# Reshaping a nanobody against a bacterial oxidoreductase

The target is a bacterial oxidoreductase, or possibly one domain of it: MPDTLPLKDKIAFISGASRGIGAATAKALASKGAHAILSARTISGLEKTHDEIVAAGGAATIMPLDFKKEAHLDALGPTIFERFGQLDILIGNAASLGGLRPIGHTSPKVWEDTFKVNVHANYALIRTLDPLLRQSEAGRAVFISSQMAQFAEPFWGLYAATKTALNAMVLTYAAETVSPNLKANLFDPGTVNTKMLEEAYPGGYPDEQDLIDIKVVANKIVDCCLPDFVEHGKIIRAH

The starting nanobody, numbered sequentially along its chain: DVQLQASGGGSVQAGGSLRLSCVASQNFFGFFSLGWYRQVPGSQRERVALIAPLGIWIAGSVEGRFTISRDNAKNSIYLQMNNLKPEDSAVYYCRAFDMSYYWGQGTQVTVSS

Predicted structure:
Amino acid sequence: MPDTLPLKDKIAFISGASRGIGAATAKALASKGAHAILSARTISGLEKTHDEIVAAGGAATIMPLDFKKEAHLDALGPTIFERFGQLDILIGNAASLGGLRPIGHTSPKVWEDTFKVNVHANYALIRTLDPLLRQSEAGRAVFISSQMAQFAEPFWGLYAATKTALNAMVLTYAAETVSPNLKANLFDPGTVNTKMLEEAYPGGYPDEQDLIDIKVVANKIVDCCLPDFVEHGKIIRAH
Amino acid sequence: DVQLQASGGGSVQAGGSLRLSCVASQNFFGFFSLGWYRQVPGSQRERVALIAPLGIWIAGSVEGRFTISRDNAKNSIYLQMNNLKPEDSAVYYCRAFDMSYYWGQGTQVTVSS
């Protein structure tokens, strides 16, 4: 097979791109020739991800956003269209843990804010970006989910509820998608050593041998974005 | 690629004002993210302000004193610096975040006590 840039001329939007899986995925997409639109609230993290991509010979743009502000998300599709005329890849990765507490001890504000980031923001992204993705010759939407949506674990209830809602929303979006070129999936990254994991386990995650390398996870997410990828309406797992 | 030219620096006494300008070498639309940075010799560049399609950010150390603005018709961004302090003395650079990375030519700001 010729050694090519299989995502050359593709435009990708990555939420939560300032660190963790989002930053790794953005770098991996750019290494395959995509232009990465990097979005997150933390500007210094976006600058770091941007500079790493450019230093490696890739292309990136930063677009700081607060994913709790729905009106700003509604403007995203028109803004991307005006600058790029297209969008080919959406990575819905931004998420908040919301703290680990019994459901009955979780404040209403924490509950609402976590849903705004993990669920409502991804709904807004679908609403504003779906028209662009459907116009692509190989539209790809990948939403980062969690195995915590699959079973009950004490103290994880808020996070699990948001990821369960995300799963239902994205699977339904995929079932409604009539365009043969657009593929929408969820991706379960397993357990990855990220700031979110450190927040969940302040004393350290107890079994380091269960951790999945973030570069491996990022590369598998990028595989879901390739033009010849075939799965649609699935929860794809890193393992 | 976008090339950037910063200007408007100079010497001013503490409490004074300066307005920096940054002109892009080619037309850009109001959807680019652009910023002002400053550097004291021997230190890393520090972000002072950033303007993006959907928002403006100002560093806490200059909040209330500095304002960033954009004029798309002139392919320019500006940094209005009021109530200047000696610690604001630095070389000021502008930067665009787009398909490639550019630092503009710097402009010296010197604030005497």

Every structure and binding effect described here is inferred by computation, not observed in an experiment.

## CDR1 and CDR2 beside the target's R83 and L65

What happens when the binder takes F31G, P53K, L54I and Y101F at once? F31 in CDR1 rests against the target's R83, P53 and L54 in CDR2 touch its T79 and L65, and Y101 in CDR3 meets its V54. Predicted affinity is far lower, and the starting design remains the incumbent, the best so far. The variant has no reliable docked position, so the loss cannot be traced to one replacement.

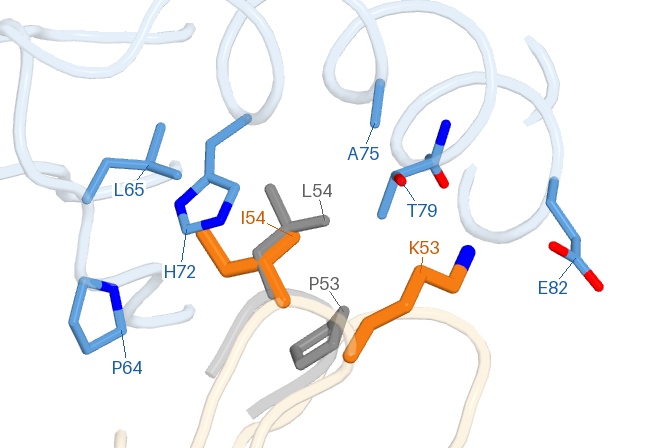
L54I and P53K are overlaid on the starting pose near the target's L65, H72 and T79, with old side chains gray, new ones orange and target residues blue. Dashes in these pictures mark polar contacts in a single prediction; a bond that most other predictions lack is treated as absent in the text.

How does the combination of F31Y, F32W, P53N and R95H fare? The binder's F31 and F32 both lean on the target's R83, P53 touches T79, and R95 forms a salt bridge with D51. Predicted affinity falls a long way, and the binding mode becomes uncertain. Bulkier rings or the loss of a dependable positive charge could be responsible, but the trial cannot separate them.

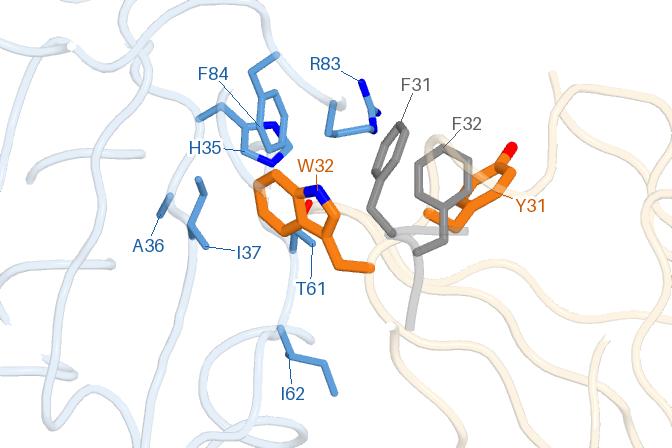
F32W and F31Y are overlaid on the starting pose near the target's I37, R83 and F84.

What does F31R do alone, swapping out a ring that lies against the target's R83? It gives a much lower predicted affinity. With no trustworthy pose to inspect, a plausible reading is that this position favors a nonpolar ring, and that arginine also brings a like charge close to R83.

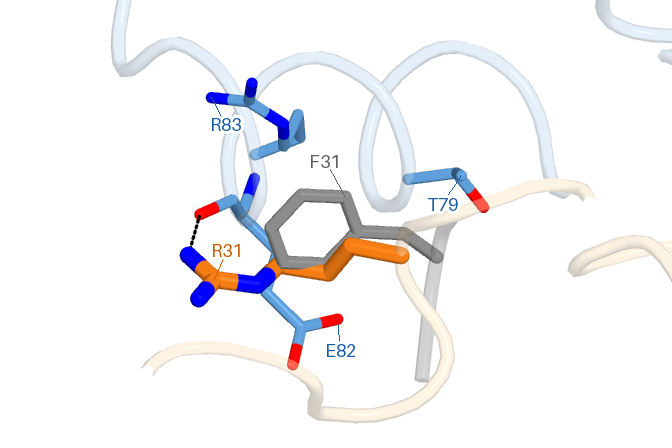
F31R is shown with the target's T79, E82 and R83.

And L54R, where the binder's leucine touches the target's L65? Predicted affinity is again far lower, so the starting design stays. The variant finds no clear placement, perhaps because a charged group is costly to bury against a leucine.

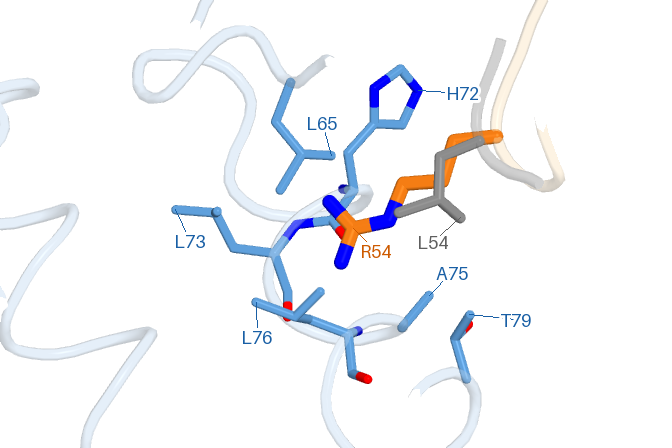
L54R is overlaid on the starting pose among the target's L65, H72 and L76.

## CDR3 and the base of CDR2

What does Y101H change, given that the binder's tyrosine sits against the target's V54? Predicted affinity is about the same, and the incumbent holds. Histidine keeps that contact, while the binder's F29 and F32 newly reach the target's E82 and I37. The position seems not to need tyrosine in particular.

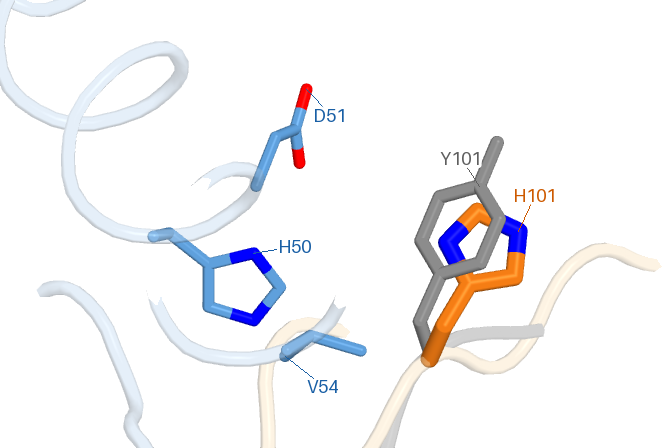
Y101H is shown beside the target's H50, D51 and V54.

What follows from L50Y, at a CDR2 leucine that only grazes the target's I43, I62 and P64? The result is a far lower predicted affinity and no dependable pose. Light contact need not mean spare room, and tyrosine may be too bulky here.

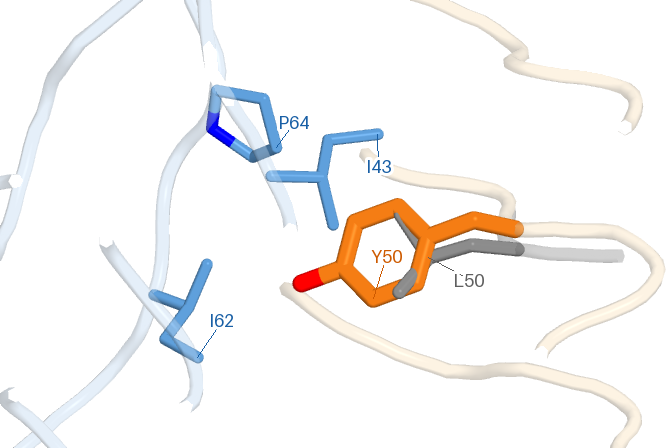
L50Y is shown with the target's I43, I62 and P64.

How does D98E affect a CDR3 position that forms a salt bridge with the target's R83? Predicted affinity hardly moves, and D98 stays. Glutamate preserves the bridge and adds a hydrogen bond from its backbone to the target's H50. Either acid apparently reaches its partner.

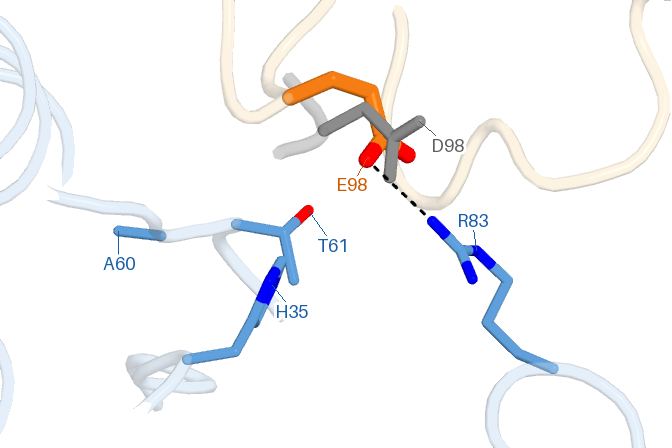
D98E is shown near the target's T61 and R83.

## CDR2 and CDR3 along the target's strand and loop

What comes of making L54F, W57D, F97M and S100G together? The binder's L54 touches the target's L65, W57 covers I43 and P64, and F97 lies against E47, H50 and I62, while S100 has no lasting contact. Predicted affinity is higher, and all four replacements enter the new incumbent.

F54 now nestles among the target's M63, L65, H72, A75, L76 and T79. D57 retains only I43, but the binder's A52 picks up P64. M97 keeps the old contacts and adds a hydrogen bond between its backbone and that of I62, while G100 brushes H50, V54 and A60. Filling the largely nonpolar pocket around F54 is an attractive explanation, though no replacement is tested alone.

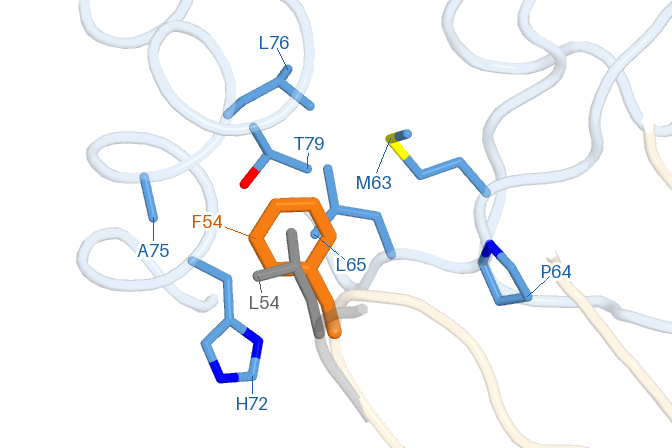
L54F is shown among the target's M63, L65, H72, A75, L76 and T79.

What does F54T do in that pocket, where the binder's ring touches the target's M63, L65 and L76? Predicted affinity drops sharply, and the variant lacks a convincing pose. Threonine is probably too short and polar to stand in for the ring.

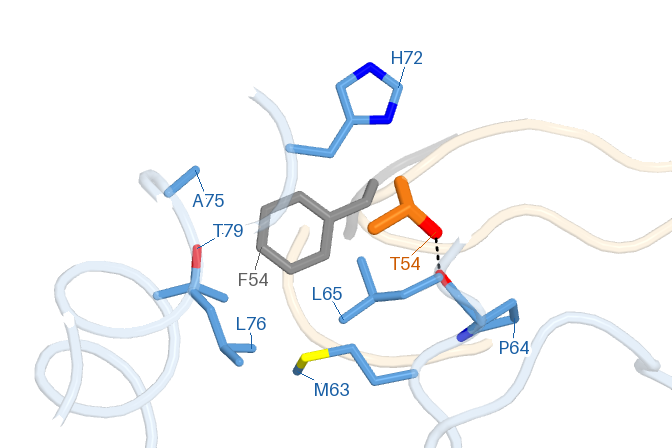
F54T is shown with the target's M63, L65, H72 and L76.

What if F54T comes with F31D, M97E and M99F? In the incumbent, F54 fills its pocket, F31 touches the target's E82 and R83, and M97 lies against E47, H50 and I62. M99 touches H35, and the backbones of M97 and M99 bond to those of the target's I62 and A60. Predicted affinity is far lower, with no settled pose. Since F54T alone causes a large loss, this says little about the other three.

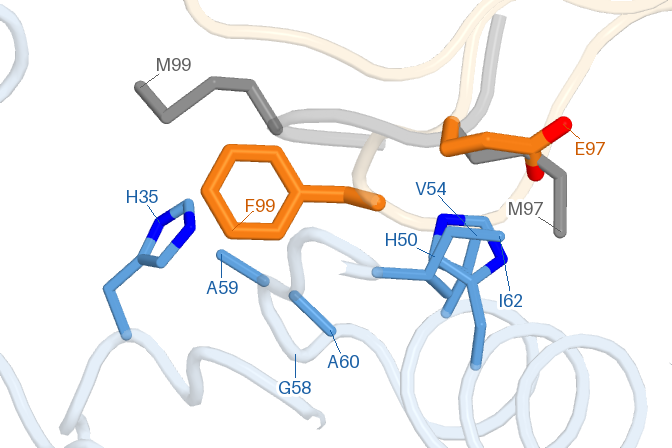
M97E and M99F are overlaid on the incumbent's pose near the target's H35, H50, A60 and I62.

What is the effect of G55L, at a CDR2 glycine with no consistent target contact? Predicted affinity is higher, and L55 is carried forward. The leucine rests on the target's P64, although the binder's Y37 stops packing against E47. The gain likely comes from covering more nonpolar surface next to the pocket.

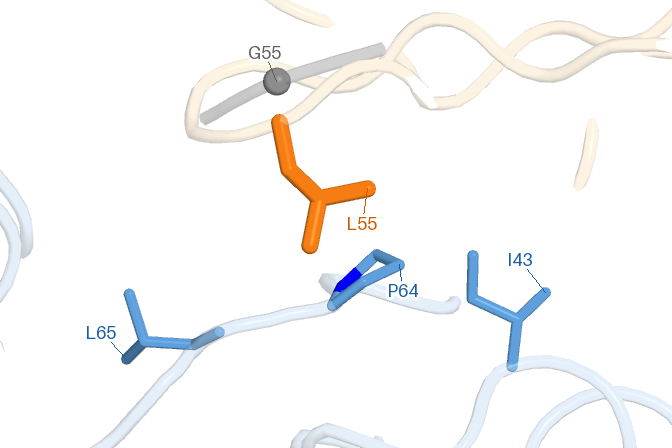
G55L is shown beside the target's I43, P64 and L65.

How about G100Y, at a CDR3 glycine that just skims the target's H50 and V54? Here predicted affinity is much lower, so glycine stays. Tyrosine makes the same faint contacts, and the backbone of the binder's D98 gains a hydrogen bond to H50. These contacts do not explain the loss, though the loop may accommodate a large side chain poorly.

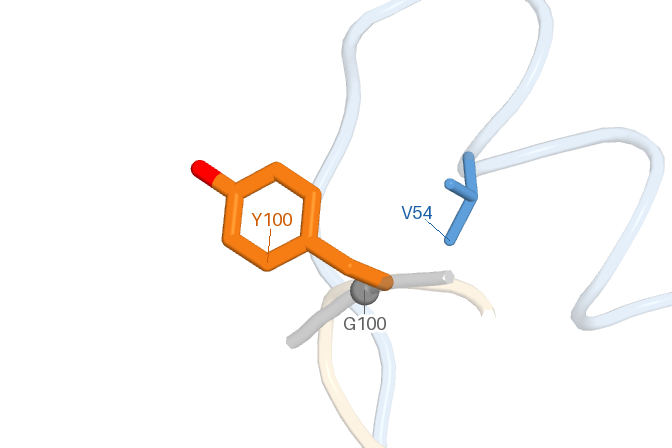
G100Y is shown next to the target's V54.

Where does F54N lead, exchanging the binder's ring between the target's M63, L65 and L76 for an amide? It leads to a far lower predicted affinity and no credible placement. Together with the arginine and threonine results, this suggests that the pocket favors hydrophobic bulk.

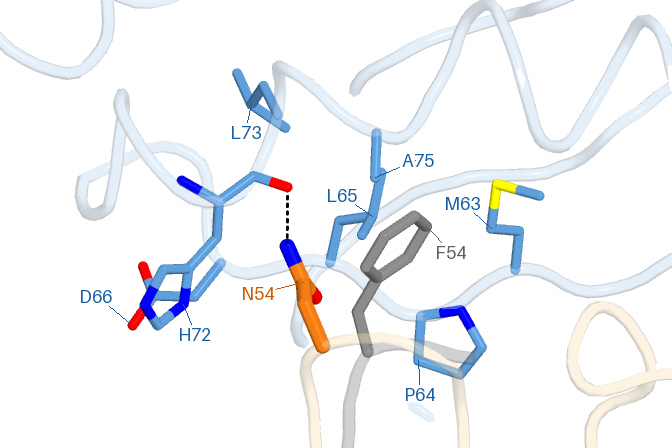
F54N is shown among the target's M63, L65, H72 and A75.

## The CDR3 backbone and the neighboring loops

What do M99A and Y101S do as a pair? The binder's M99 touches the target's H35 and bonds backbone to backbone with A60, while Y101 lies against V54. Predicted affinity is far higher, making this the incumbent.

A99 gives up H35 but keeps the A60 bond, and its backbone gains another to T61. S101 only brushes H50, D51 and V54. The binder's Y37 packs against E47 again, while M97 loses its backbone bond to I62. Smaller side chains may let CDR3 settle against the target's strand, but neither replacement can be credited alone.

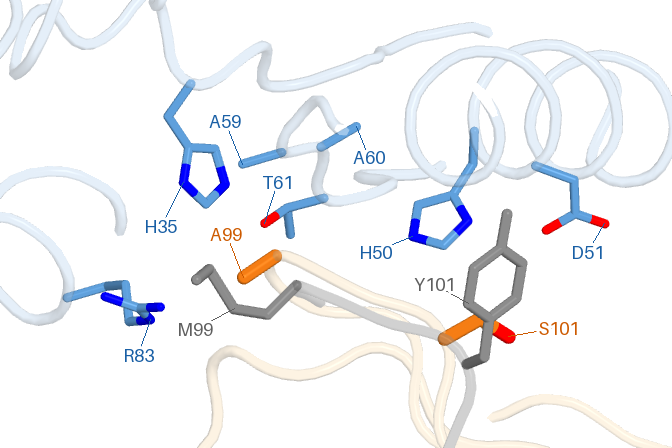
M99A and Y101S are shown near the target's H35, H50, A60 and T61.

What happens with F32L, when the binder's F32 now makes only glancing contact with the target's R83? Predicted affinity is higher, and L32 joins the incumbent. The leucine has no persistent target contact, but the binder's F28 now reaches R83, the F54 backbone bonds to H72, and L55 extends to L65. The benefit therefore seems indirect, perhaps through better seating of the loops.

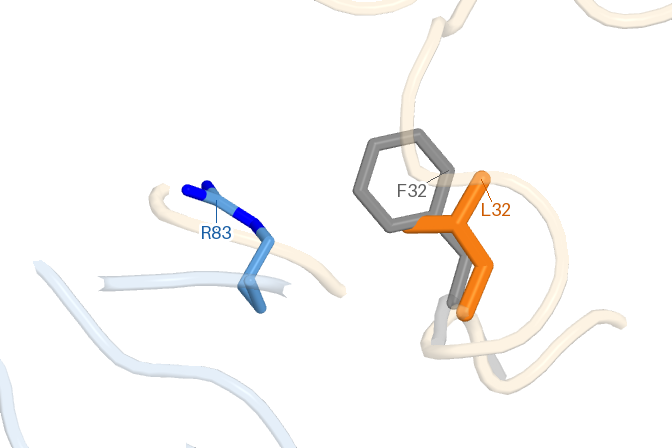
F32L is shown with the target's R83.

How does L55F compare with a binder leucine that covers the target's P64 and L65? Predicted affinity is essentially unchanged, and leucine stays. The ring keeps both contacts and also reaches R41 and I43, so touching more residues does not necessarily help.

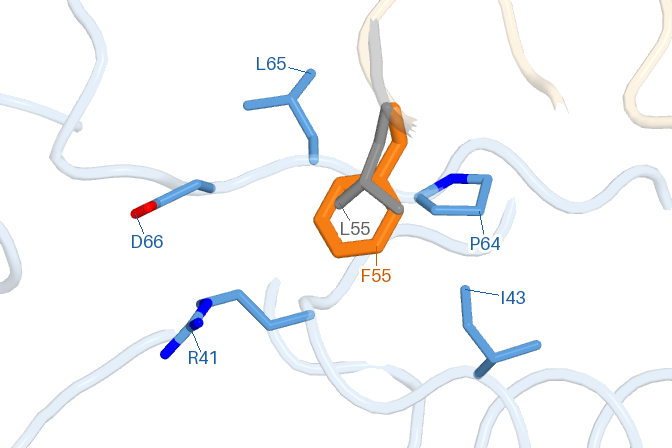
L55F is shown among the target's R41, I43, P64 and L65.

## The whole interface

The best design carries F32L, L54F, G55L, W57D, F97M, M99A, S100G and Y101S. Its interface is modelled with confidence, and its predicted affinity is far higher than that of the start.

Its sequence is: DVQLQASGGGSVQAGGSLRLSCVASQNFFGFLSLGWYRQVPGSQRERVALIAPFLIDIAGSVEGRFTISRDNAKNSIYLQMNNLKPEDSAVYYCRAMDAGSYWGQGTQVTVSS

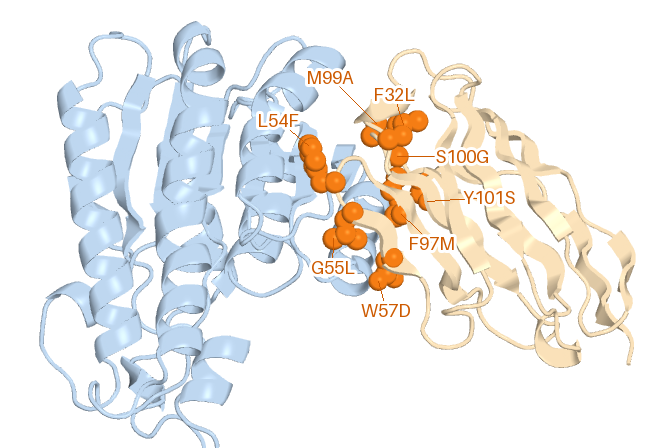
The whole complex shows the target in pale blue and the binder in pale orange, with side chains that differ from the start as orange spheres.

Against this target, the predictions favor a hydrophobic ring at binder position 54, in the pocket around the target's M63, L65 and L76. Beside it, leucine or phenylalanine at 55 covers P64 and L65. They also favor keeping the binder's F31, which ends up against the target's T61, M63, T79, R83 and F84, with leucine over phenylalanine at 32.

In CDR3, the favored design has small residues at 99 to 101, and the backbones of M97 and A99 bond to the target's strand at I62, A60 and T61. Complementary charges flank this contact: the binder's R47 and R95 pair with the target's E47, R95 also pairs with D51, and an acid at 98 meets R83.

The predictions argue against polar or charged side chains at binder position 54, arginine at 31, and tyrosine at 50 or 100.